# Nanobody variants against a glycosyl hydrolase family 31 C-terminal domain-containing protein

The target is a bacterial glycosyl hydrolase family 31 C-terminal domain-containing protein.

Target sequence: MAHLHEQFSATILQLANESAHTGESIVRHMDYVFPHLGYANIKDQFMLGDSILVAPVLAQGAVTKTIHFPAGNWQGDDGSVVIGPKIAVVNAPIERLPWYRRLK

Starting nanobody, numbered sequentially like the target: EVQLQESGGGLVQAGGSLRLSCAASGSEFWMFHQGWYRQAPGKQREVVAVIFHTRWWAYVDSVKGRFTISRDNAKNTVYLQMNSLKPEDTAVYYCNVYDARIPDMGEWGKGTLVTVSS

The two are predicted to dock like this:
């Protein structure tokens, strides 16, 4: 848990430094990272770099989130593992920002 | 499209403090990623601090313990509190914000100059 938080911060700084030089976004659309998989219209989840999926809850009062997972093993901020490709509903209590790191 | 305006720069003595502001307009400011960057004369632009959502932030090592990034969602404004300023902090400071609902690149402000004299 604490290990994932520290690695997340390091990844954010690396991407921010790259963005400072290249102008490319730290936040990447799902379709940018995973082209040709039907993600072009997804507006409520996105990637940080190539390996971190973030899915904020946008609906007022919602405590679950429907997430489109690409192929791979995805380890969540809550310690769960989701094996894609699939669409899954996850628990998202009000203080949680759902995020998942792609495992090798 | 988001429009950004930085303010709060100026001339300050070493050891002093400044608070930079970055006001965002033109879209909903509920997300997502905001950052402060700086460019010293003759150098490449570098990251200073980033804030992600409401609870996640990171700082480049040279400013840890001295700078604090924060935001006020009601005012669509992100701040950089800069304490214990050093001459090497002299740079033009830029803010950048991303709206996750817009698939294009994030927006850059025009910058605000910070000069720290010894």
């Amino acid at each position: 848990m604490a290990h994932l938080h520290e690695q997340f911060s390091a990844t954010i700084l690396q991407l921010a430094n790259e963005s400072a030089h290249t102008g490319e976004s730290i936040v990447r659309h799902m379709d940018y990272v995973f082209p040709h998989l039907g993600y072009a219209n997804i507006k409520d989840q996105f990637m940080l770099g190539d390996s971190i999926l973030v899915a904020p809850v946008l609906a007022q009062g919602a405590v679950t989130k429907t997430i489109h997972f690409p192929a791979g093993n995805w380890q969540g901020d809550d310690g769960s593992v989701v094996i894609g490709p699939k669409i899954a509903v996850v628990n998202a209590p009000i203080e949680r920002l759902p995020w998942y790191r792609r495992l090798k | 499209e988001v429009q950004l305006q930085e303010s709060g720069g100026g001339l300050v003595q070493a050891g002093g403090s400044l608070r930079l502001s970055c006001a965002a307009s033109g879209s909903e400011f509920w997300m997502f990623h905001q950052g402060w960057y700086r460019q010293a004369p003759g150098k490449q632009r570098e990251v200073v601090a980033v804030i992600f959502h409401t609870r996640w932030w990171a700082y480049v090592d040279s400013v840890k313990g001295r700078f604090t990034i924060s935001r006020d969602n009601a005012k669509n404004t992100v701040y950089l509190q800069m304490n214990s300023l050093k001459p090497e902090d002299t740079a033009v400071y830029y803010c950048n914000v991303y709206d996750a609902r817009i698939p294009d690149m994030g927006e850059w402000g025009k910058g605000t100059l910070v000069t720290v004299s010894s």

All structures and outcomes here are computed predictions, not binding measurements.

## Phenylalanine 52 to threonine

Predicted affinity after changing phenylalanine 52 to threonine falls below the baseline, the starting design. In the binder's CDR2, Phe52 packs against target Phe8, Ile12, Phe46 and Leu48. Threonine is probably too small and polar for this hydrophobic pocket, but the variant cannot be placed reliably, so its contacts are unknown.

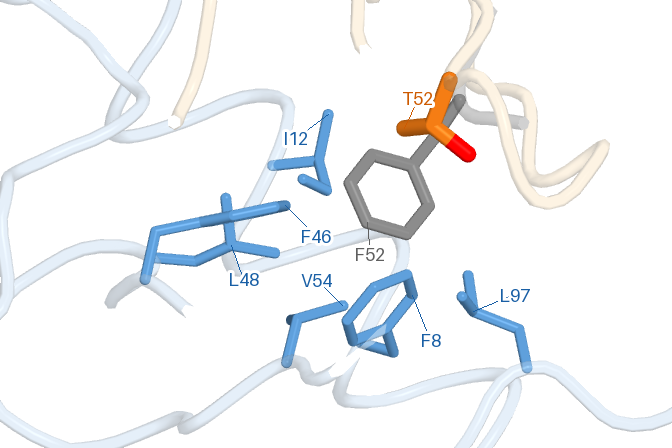
Phenylalanine 52 (old side chain, gray) to threonine (new, orange), overlaid on the earlier pose near target Phe8, Ile12, Phe46 and Leu48 (blue). These views use one predicted model apiece and draw its polar contacts as dashes; a bond that most other predictions lack is treated as absent in the text.

## Methionine 105 to glutamine

With methionine 105 changed to glutamine, the complex is expected to form about as readily. This CDR3 methionine lies against target Gly23 and Glu24, whereas glutamine makes no lasting contact, suggesting that the packing contributes little. Methionine stays.

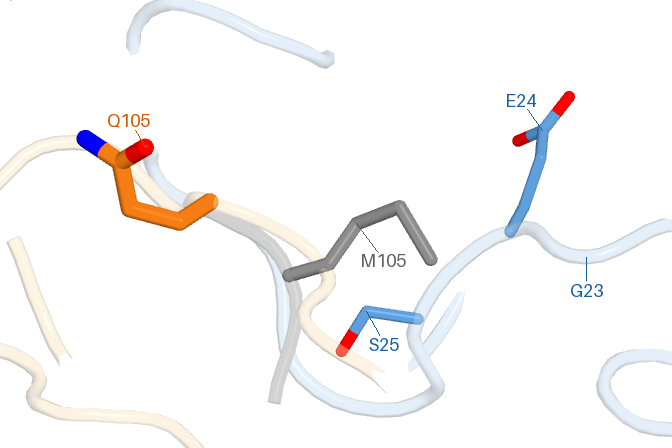
Methionine 105 to glutamine, with target Gly23, Glu24 and Ser25.

## Tryptophan 56 to tyrosine

The tryptophan 56 to tyrosine variant is predicted to be a greatly improved binder and becomes the baseline. Tryptophan in this CDR2 position contacts only target Phe8. The pose shifts, and tyrosine packs against target His5, Phe8 and Trp99, also hydrogen bonding to Trp99. A slimmer ring with a hydroxyl apparently fits better between the target's helix and strand.

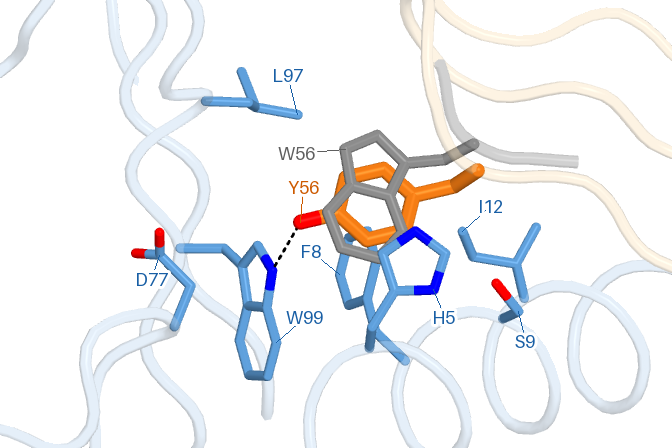
Tryptophan 56 to tyrosine, with target His5, Phe8 and Trp99.

## Phenylalanine 52 to tyrosine

For the phenylalanine 52 to tyrosine variant, computed affinity declines, and the change is dropped. Tyrosine keeps target Ile12 and Leu48 but loses Phe8, Phe46, Val54 and Leu97. The nonpolar pocket probably accommodates a hydroxyl poorly.

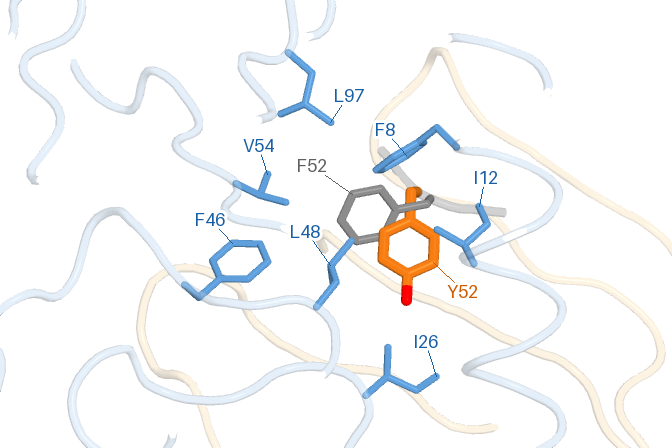
Phenylalanine 52 to tyrosine, with target Phe8, Ile12, Phe46 and Leu48.

## Proline 103 to phenylalanine

The modelled effect of changing proline 103 to phenylalanine is roughly neutral. The larger CDR3 side chain retains target His29 and also reaches Phe46. The added packing brings no clear benefit, and proline stays.

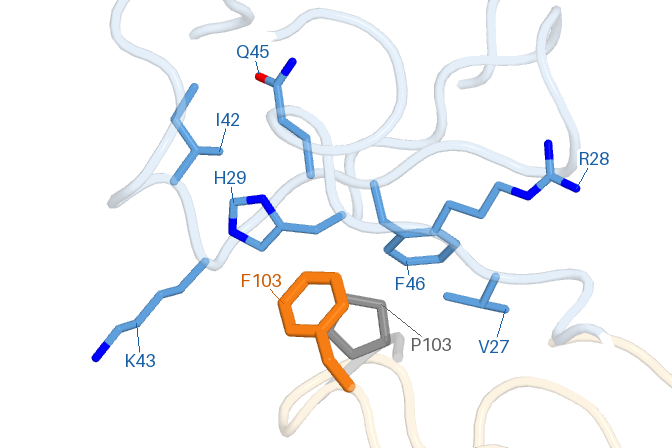
Proline 103 to phenylalanine, with target His29 and Phe46.

## Phenylalanine 52 to isoleucine and alanine 58 to phenylalanine

Changing phenylalanine 52 to isoleucine and alanine 58 to phenylalanine gives a predicted loss in binding, and neither is kept. Ile52 holds only target Ile12 and Leu48, while Phe58 in CDR2 adds target Ile12 to alanine's Ser9 and Leu13. The pose shifts, and binder Val47 and Val50 lose helix contacts. A poorly filled pocket, crowding at the helix, or both could be responsible.

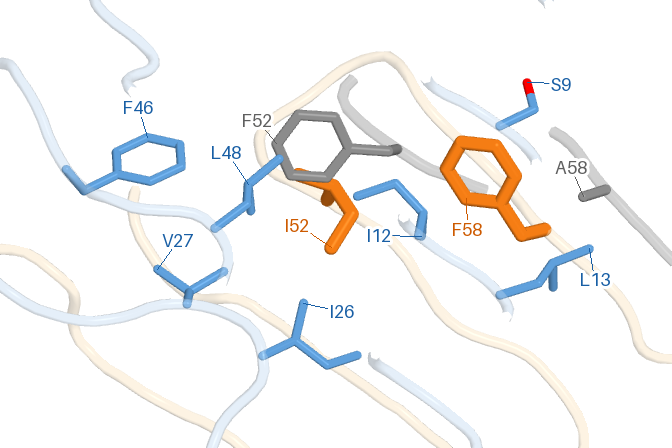
Phenylalanine 52 to isoleucine and alanine 58 to phenylalanine, with target Ser9, Ile12, Leu13 and Leu48.

## Tyrosine 98 to glutamate and glycine 106 to asparagine

Predicted affinity after changing tyrosine 98 to glutamate and glycine 106 to asparagine stands above the baseline, and both CDR3 changes carry forward. Glu98 retains tyrosine's packing against target Ser25 and Val27 and adds hydrogen bonds to the Ile26 and Val27 backbone. Where glycine had no stable contact, Asn106 bonds to the target's Gly23 backbone and packs against Ser25. Polar side chains appear to suit this loop's exposed backbone, though their separate contributions are unknown.

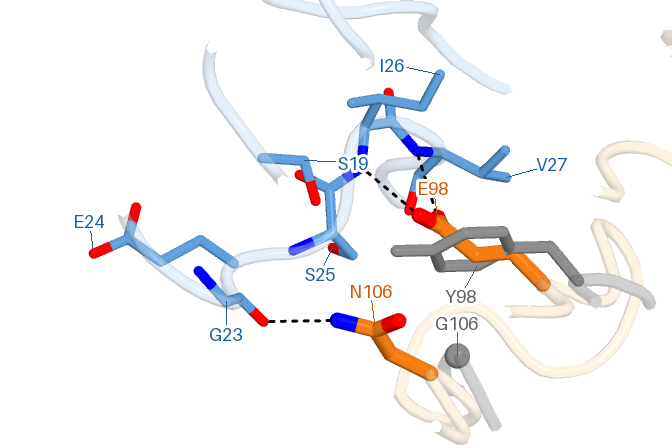
Tyrosine 98 to glutamate and glycine 106 to asparagine, with target Gly23, Ser25, Ile26 and Val27.

## Phenylalanine 52 to tyrosine alongside Glu98 and Asn106

If phenylalanine 52 becomes tyrosine in this baseline, the complex is expected to form less readily. Tyrosine again retains only target Ile12 and Leu48. Binder Phe32 picks up target Leu48, Val54 and Leu97, apparently without compensating. Phenylalanine stays.

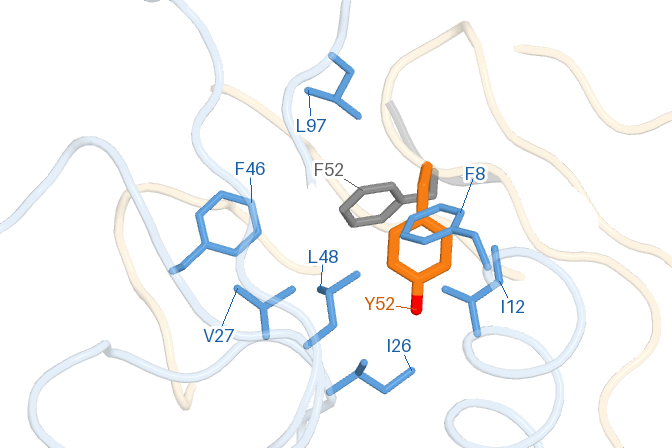
Phenylalanine 52 to tyrosine, with target Phe8, Ile12, Leu48 and Leu97.

## Phenylalanine 52 to tryptophan

The phenylalanine 52 to tryptophan variant is modelled as an impaired binder and is set aside. Tryptophan lies against Phe8, Ser9 and Ile12 on the target helix but loses Phe46, Leu48, Val54 and Leu97. Its double ring seems too large to enter the pocket fully.

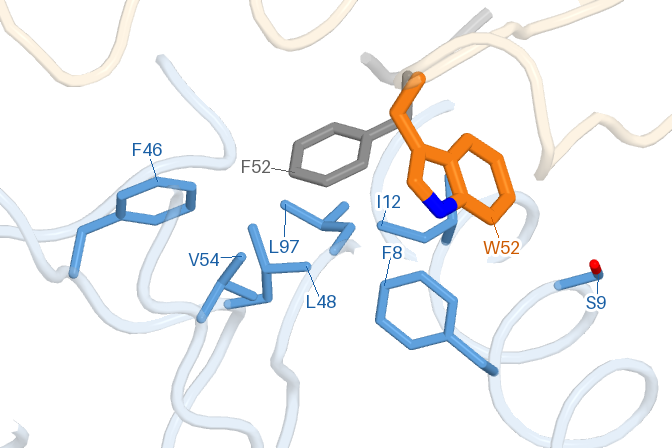
Phenylalanine 52 to tryptophan, with target Phe8, Ser9, Ile12 and Phe46.

## Tyrosine 56 to leucine and alanine 58 to glycine

With tyrosine 56 changed to leucine and alanine 58 to glycine, predicted affinity declines, and both changes are dropped. Leucine keeps target Phe8 and Leu97 but loses His5 and the Trp99 hydrogen bond. Glycine loses target Ser9 and only grazes Leu13. Either loss could explain the result.

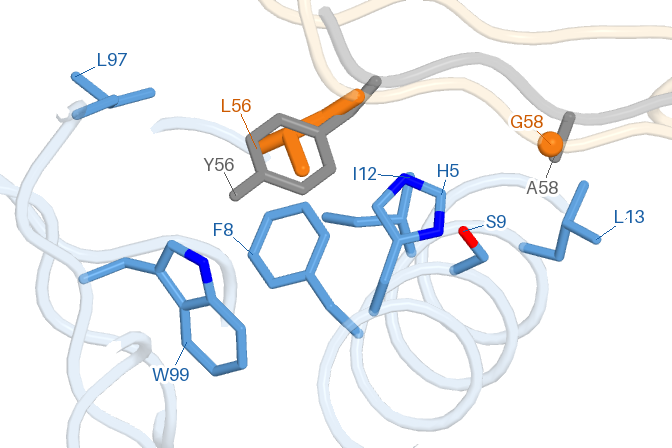
Tyrosine 56 to leucine and alanine 58 to glycine, with target His5, Phe8, Leu13 and Trp99.

## Arginine 55 to valine and tyrosine 56 to isoleucine

The computed effect of changing arginine 55 to valine and tyrosine 56 to isoleucine is negative, so the baseline stands. In CDR2, Val55 trades hydrogen bonds with target His5 and the Glu95 backbone for packing against Leu97. Ile56 touches only target Phe8 and cannot bond to Trp99. The lost polar contacts may matter, but neither change is isolated.

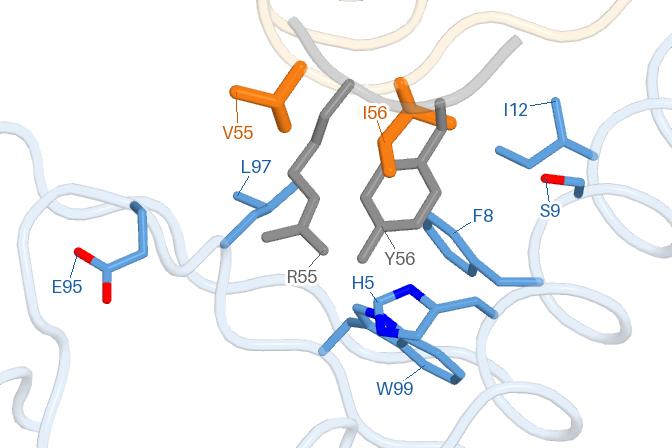
Arginine 55 to valine and tyrosine 56 to isoleucine, with target His5, Phe8, Glu95 and Trp99.

## Alanine 100 to methionine

Changing alanine 100 to methionine leaves predicted binding near parity with the baseline. The longer CDR3 side chain keeps target Phe46 and reaches Pro56. There seems to be room here but little reward for filling it, and alanine stays.

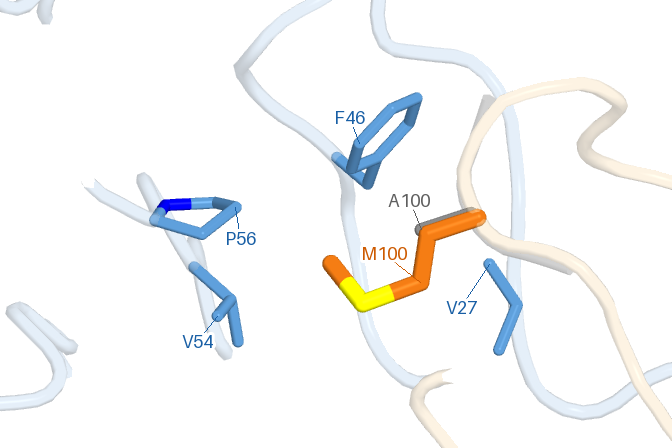
Alanine 100 to methionine, with target Phe46 and Pro56.

## Arginine 55 to tyrosine

Modelled affinity after changing arginine 55 to tyrosine is about level with the baseline, which is retained. The binder's backbone still bonds to target His5, while packing replaces the hydrogen bond to target Glu95. Arginine's charge therefore appears dispensable.

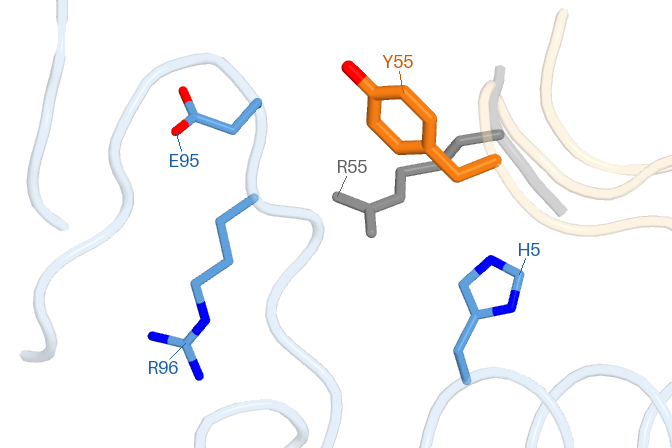
Arginine 55 to tyrosine, with target His5 and Glu95.

## Alanine 58 to valine

With alanine 58 changed to valine, the complex is expected to form about as readily, and alanine stays. Valine adds target Ile12 to Ser9 and Leu13, but binder Val50 loses target Leu13. The modest extra bulk seems merely to redistribute packing along the helix.

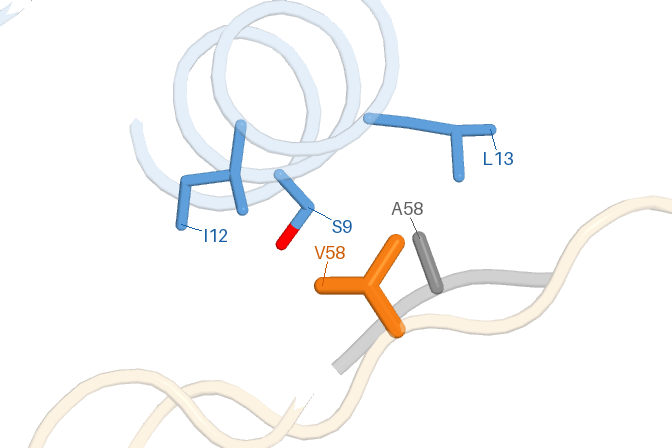
Alanine 58 to valine, with target Ser9, Ile12 and Leu13.

## Histidine 33 to leucine

The histidine 33 to leucine variant is predicted to be an improved binder and becomes the baseline. Histidine in this CDR1 position contacts target Ile26, whereas leucine covers both Ile26 and Val27, a plausible match of aliphatic side chains. Binder Pro103 also gains packing against target Val27, and binder Asp104 forms a backbone-to-backbone hydrogen bond with it.

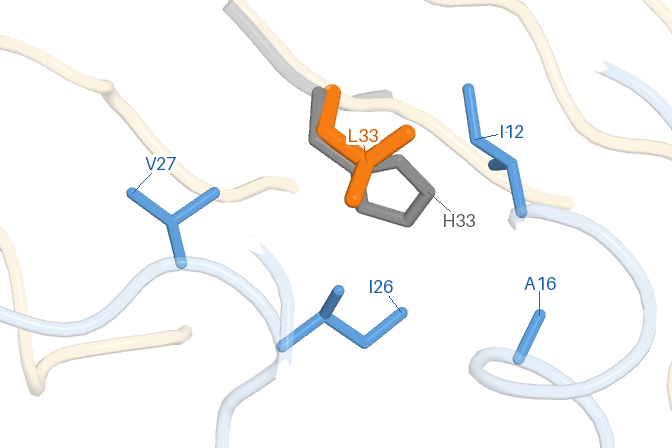
Histidine 33 to leucine, with target Ile26 and Val27.

## Tyrosine 56 to serine

For the tyrosine 56 to serine variant, predicted affinity declines, and tyrosine stays. Serine maintains none of the contacts with target His5, Phe8 and Trp99. A hydroxyl seems insufficient without a ring to pack and to carry it toward Trp99.

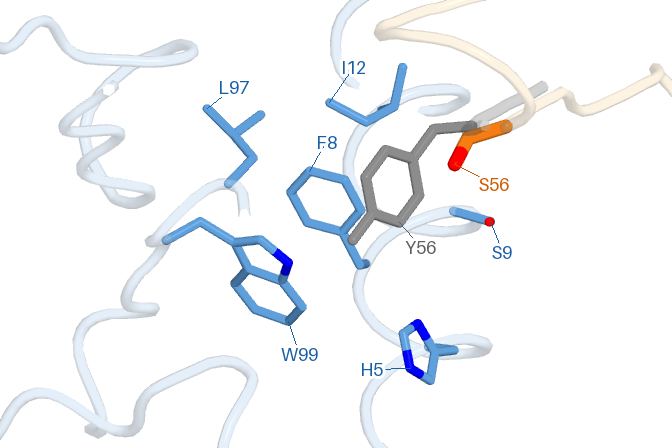
Tyrosine 56 to serine, with target His5, Phe8 and Trp99.

## Valine 50 to proline and arginine 55 to tyrosine

The computed effect of changing valine 50 to proline and arginine 55 to tyrosine is roughly neutral, and neither is kept. Pro50 in CDR2 adds target Ala16 to Ile12 and Leu13, while Tyr55 exchanges the bond to target Glu95 for a backbone bond to His5. Binder Phe52 loses target Ile12, so gains and losses may cancel.

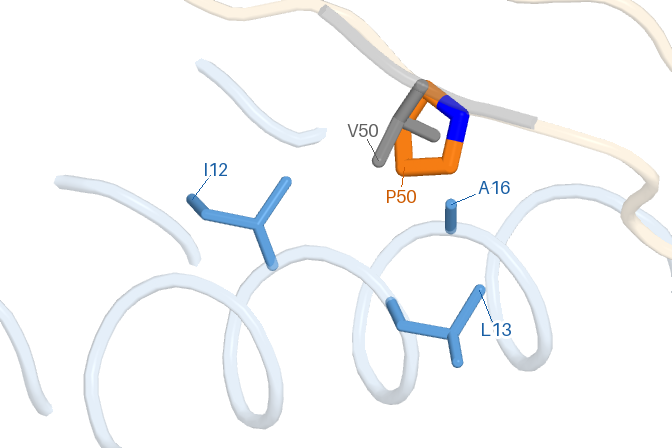
Valine 50 to proline, with target Ile12, Leu13 and Ala16.

## Phenylalanine 52 to tyrosine alongside Leu33

Changing phenylalanine 52 to tyrosine in this baseline gives a predicted loss in binding and is not adopted. Tyrosine keeps target Phe8 and Ile12 and hydrogen bonds to Ser9, but loses Phe46, Leu48 and Leu97. The new bond apparently cannot replace that hydrophobic packing.

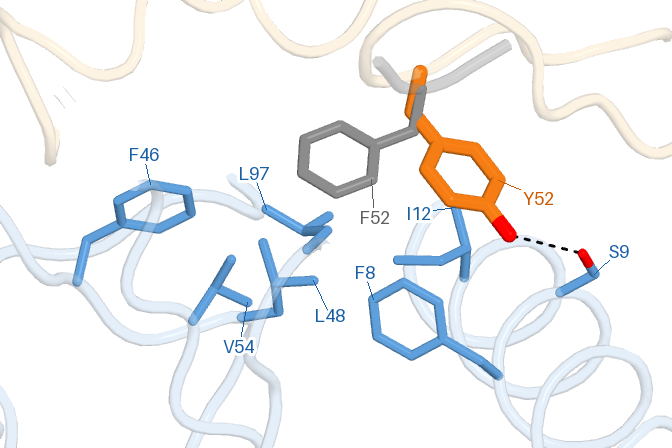
Phenylalanine 52 to tyrosine, with target Phe8, Ser9, Ile12 and Phe46.

## The final design

The best design combines histidine 33 to leucine, tryptophan 56 to tyrosine, tyrosine 98 to glutamate and glycine 106 to asparagine. It is predicted to bind far better than the starting nanobody, with a confidently modelled interface.

Final sequence: EVQLQESGGGLVQAGGSLRLSCAASGSEFWMFLQGWYRQAPGKQREVVAVIFHTRYWAYVDSVKGRFTISRDNAKNTVYLQMNSLKPEDTAVYYCNVEDARIPDMNEWGKGTLVTVSS

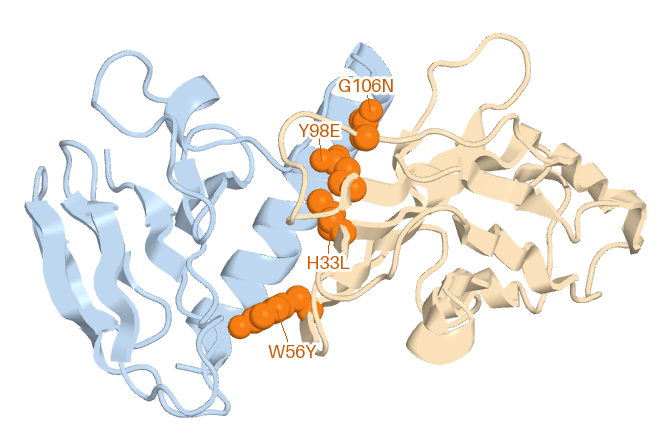
The final complex, with the target pale blue, the binder pale orange and side chains differing from the start as orange spheres.

## What the target wants from a binder

The predictions favor two aromatic anchors in CDR2. Phe52 fills the pocket formed by target Phe8, Ile12, Phe46, Leu48 and Leu97, and every variant replacing it fares worse. Tyr56 packs against target His5 and Phe8 and bonds to Trp99. Compact, nonpolar binder residues at 47, 50 and 58 cover the helix around target Leu13.

Along the target loop from Gly23 to Val27, the predictions favor aliphatic Leu33 against the side chains, with Glu98 and Asn106, tested only together, bonding to the backbone.

Binder positions 55, 100, 103 and 105 tolerate the single changes tried, without clear gain. The models argue against smaller, bulkier or more polar residues at 52, and against tryptophan or the loss of the aromatic ring at 56.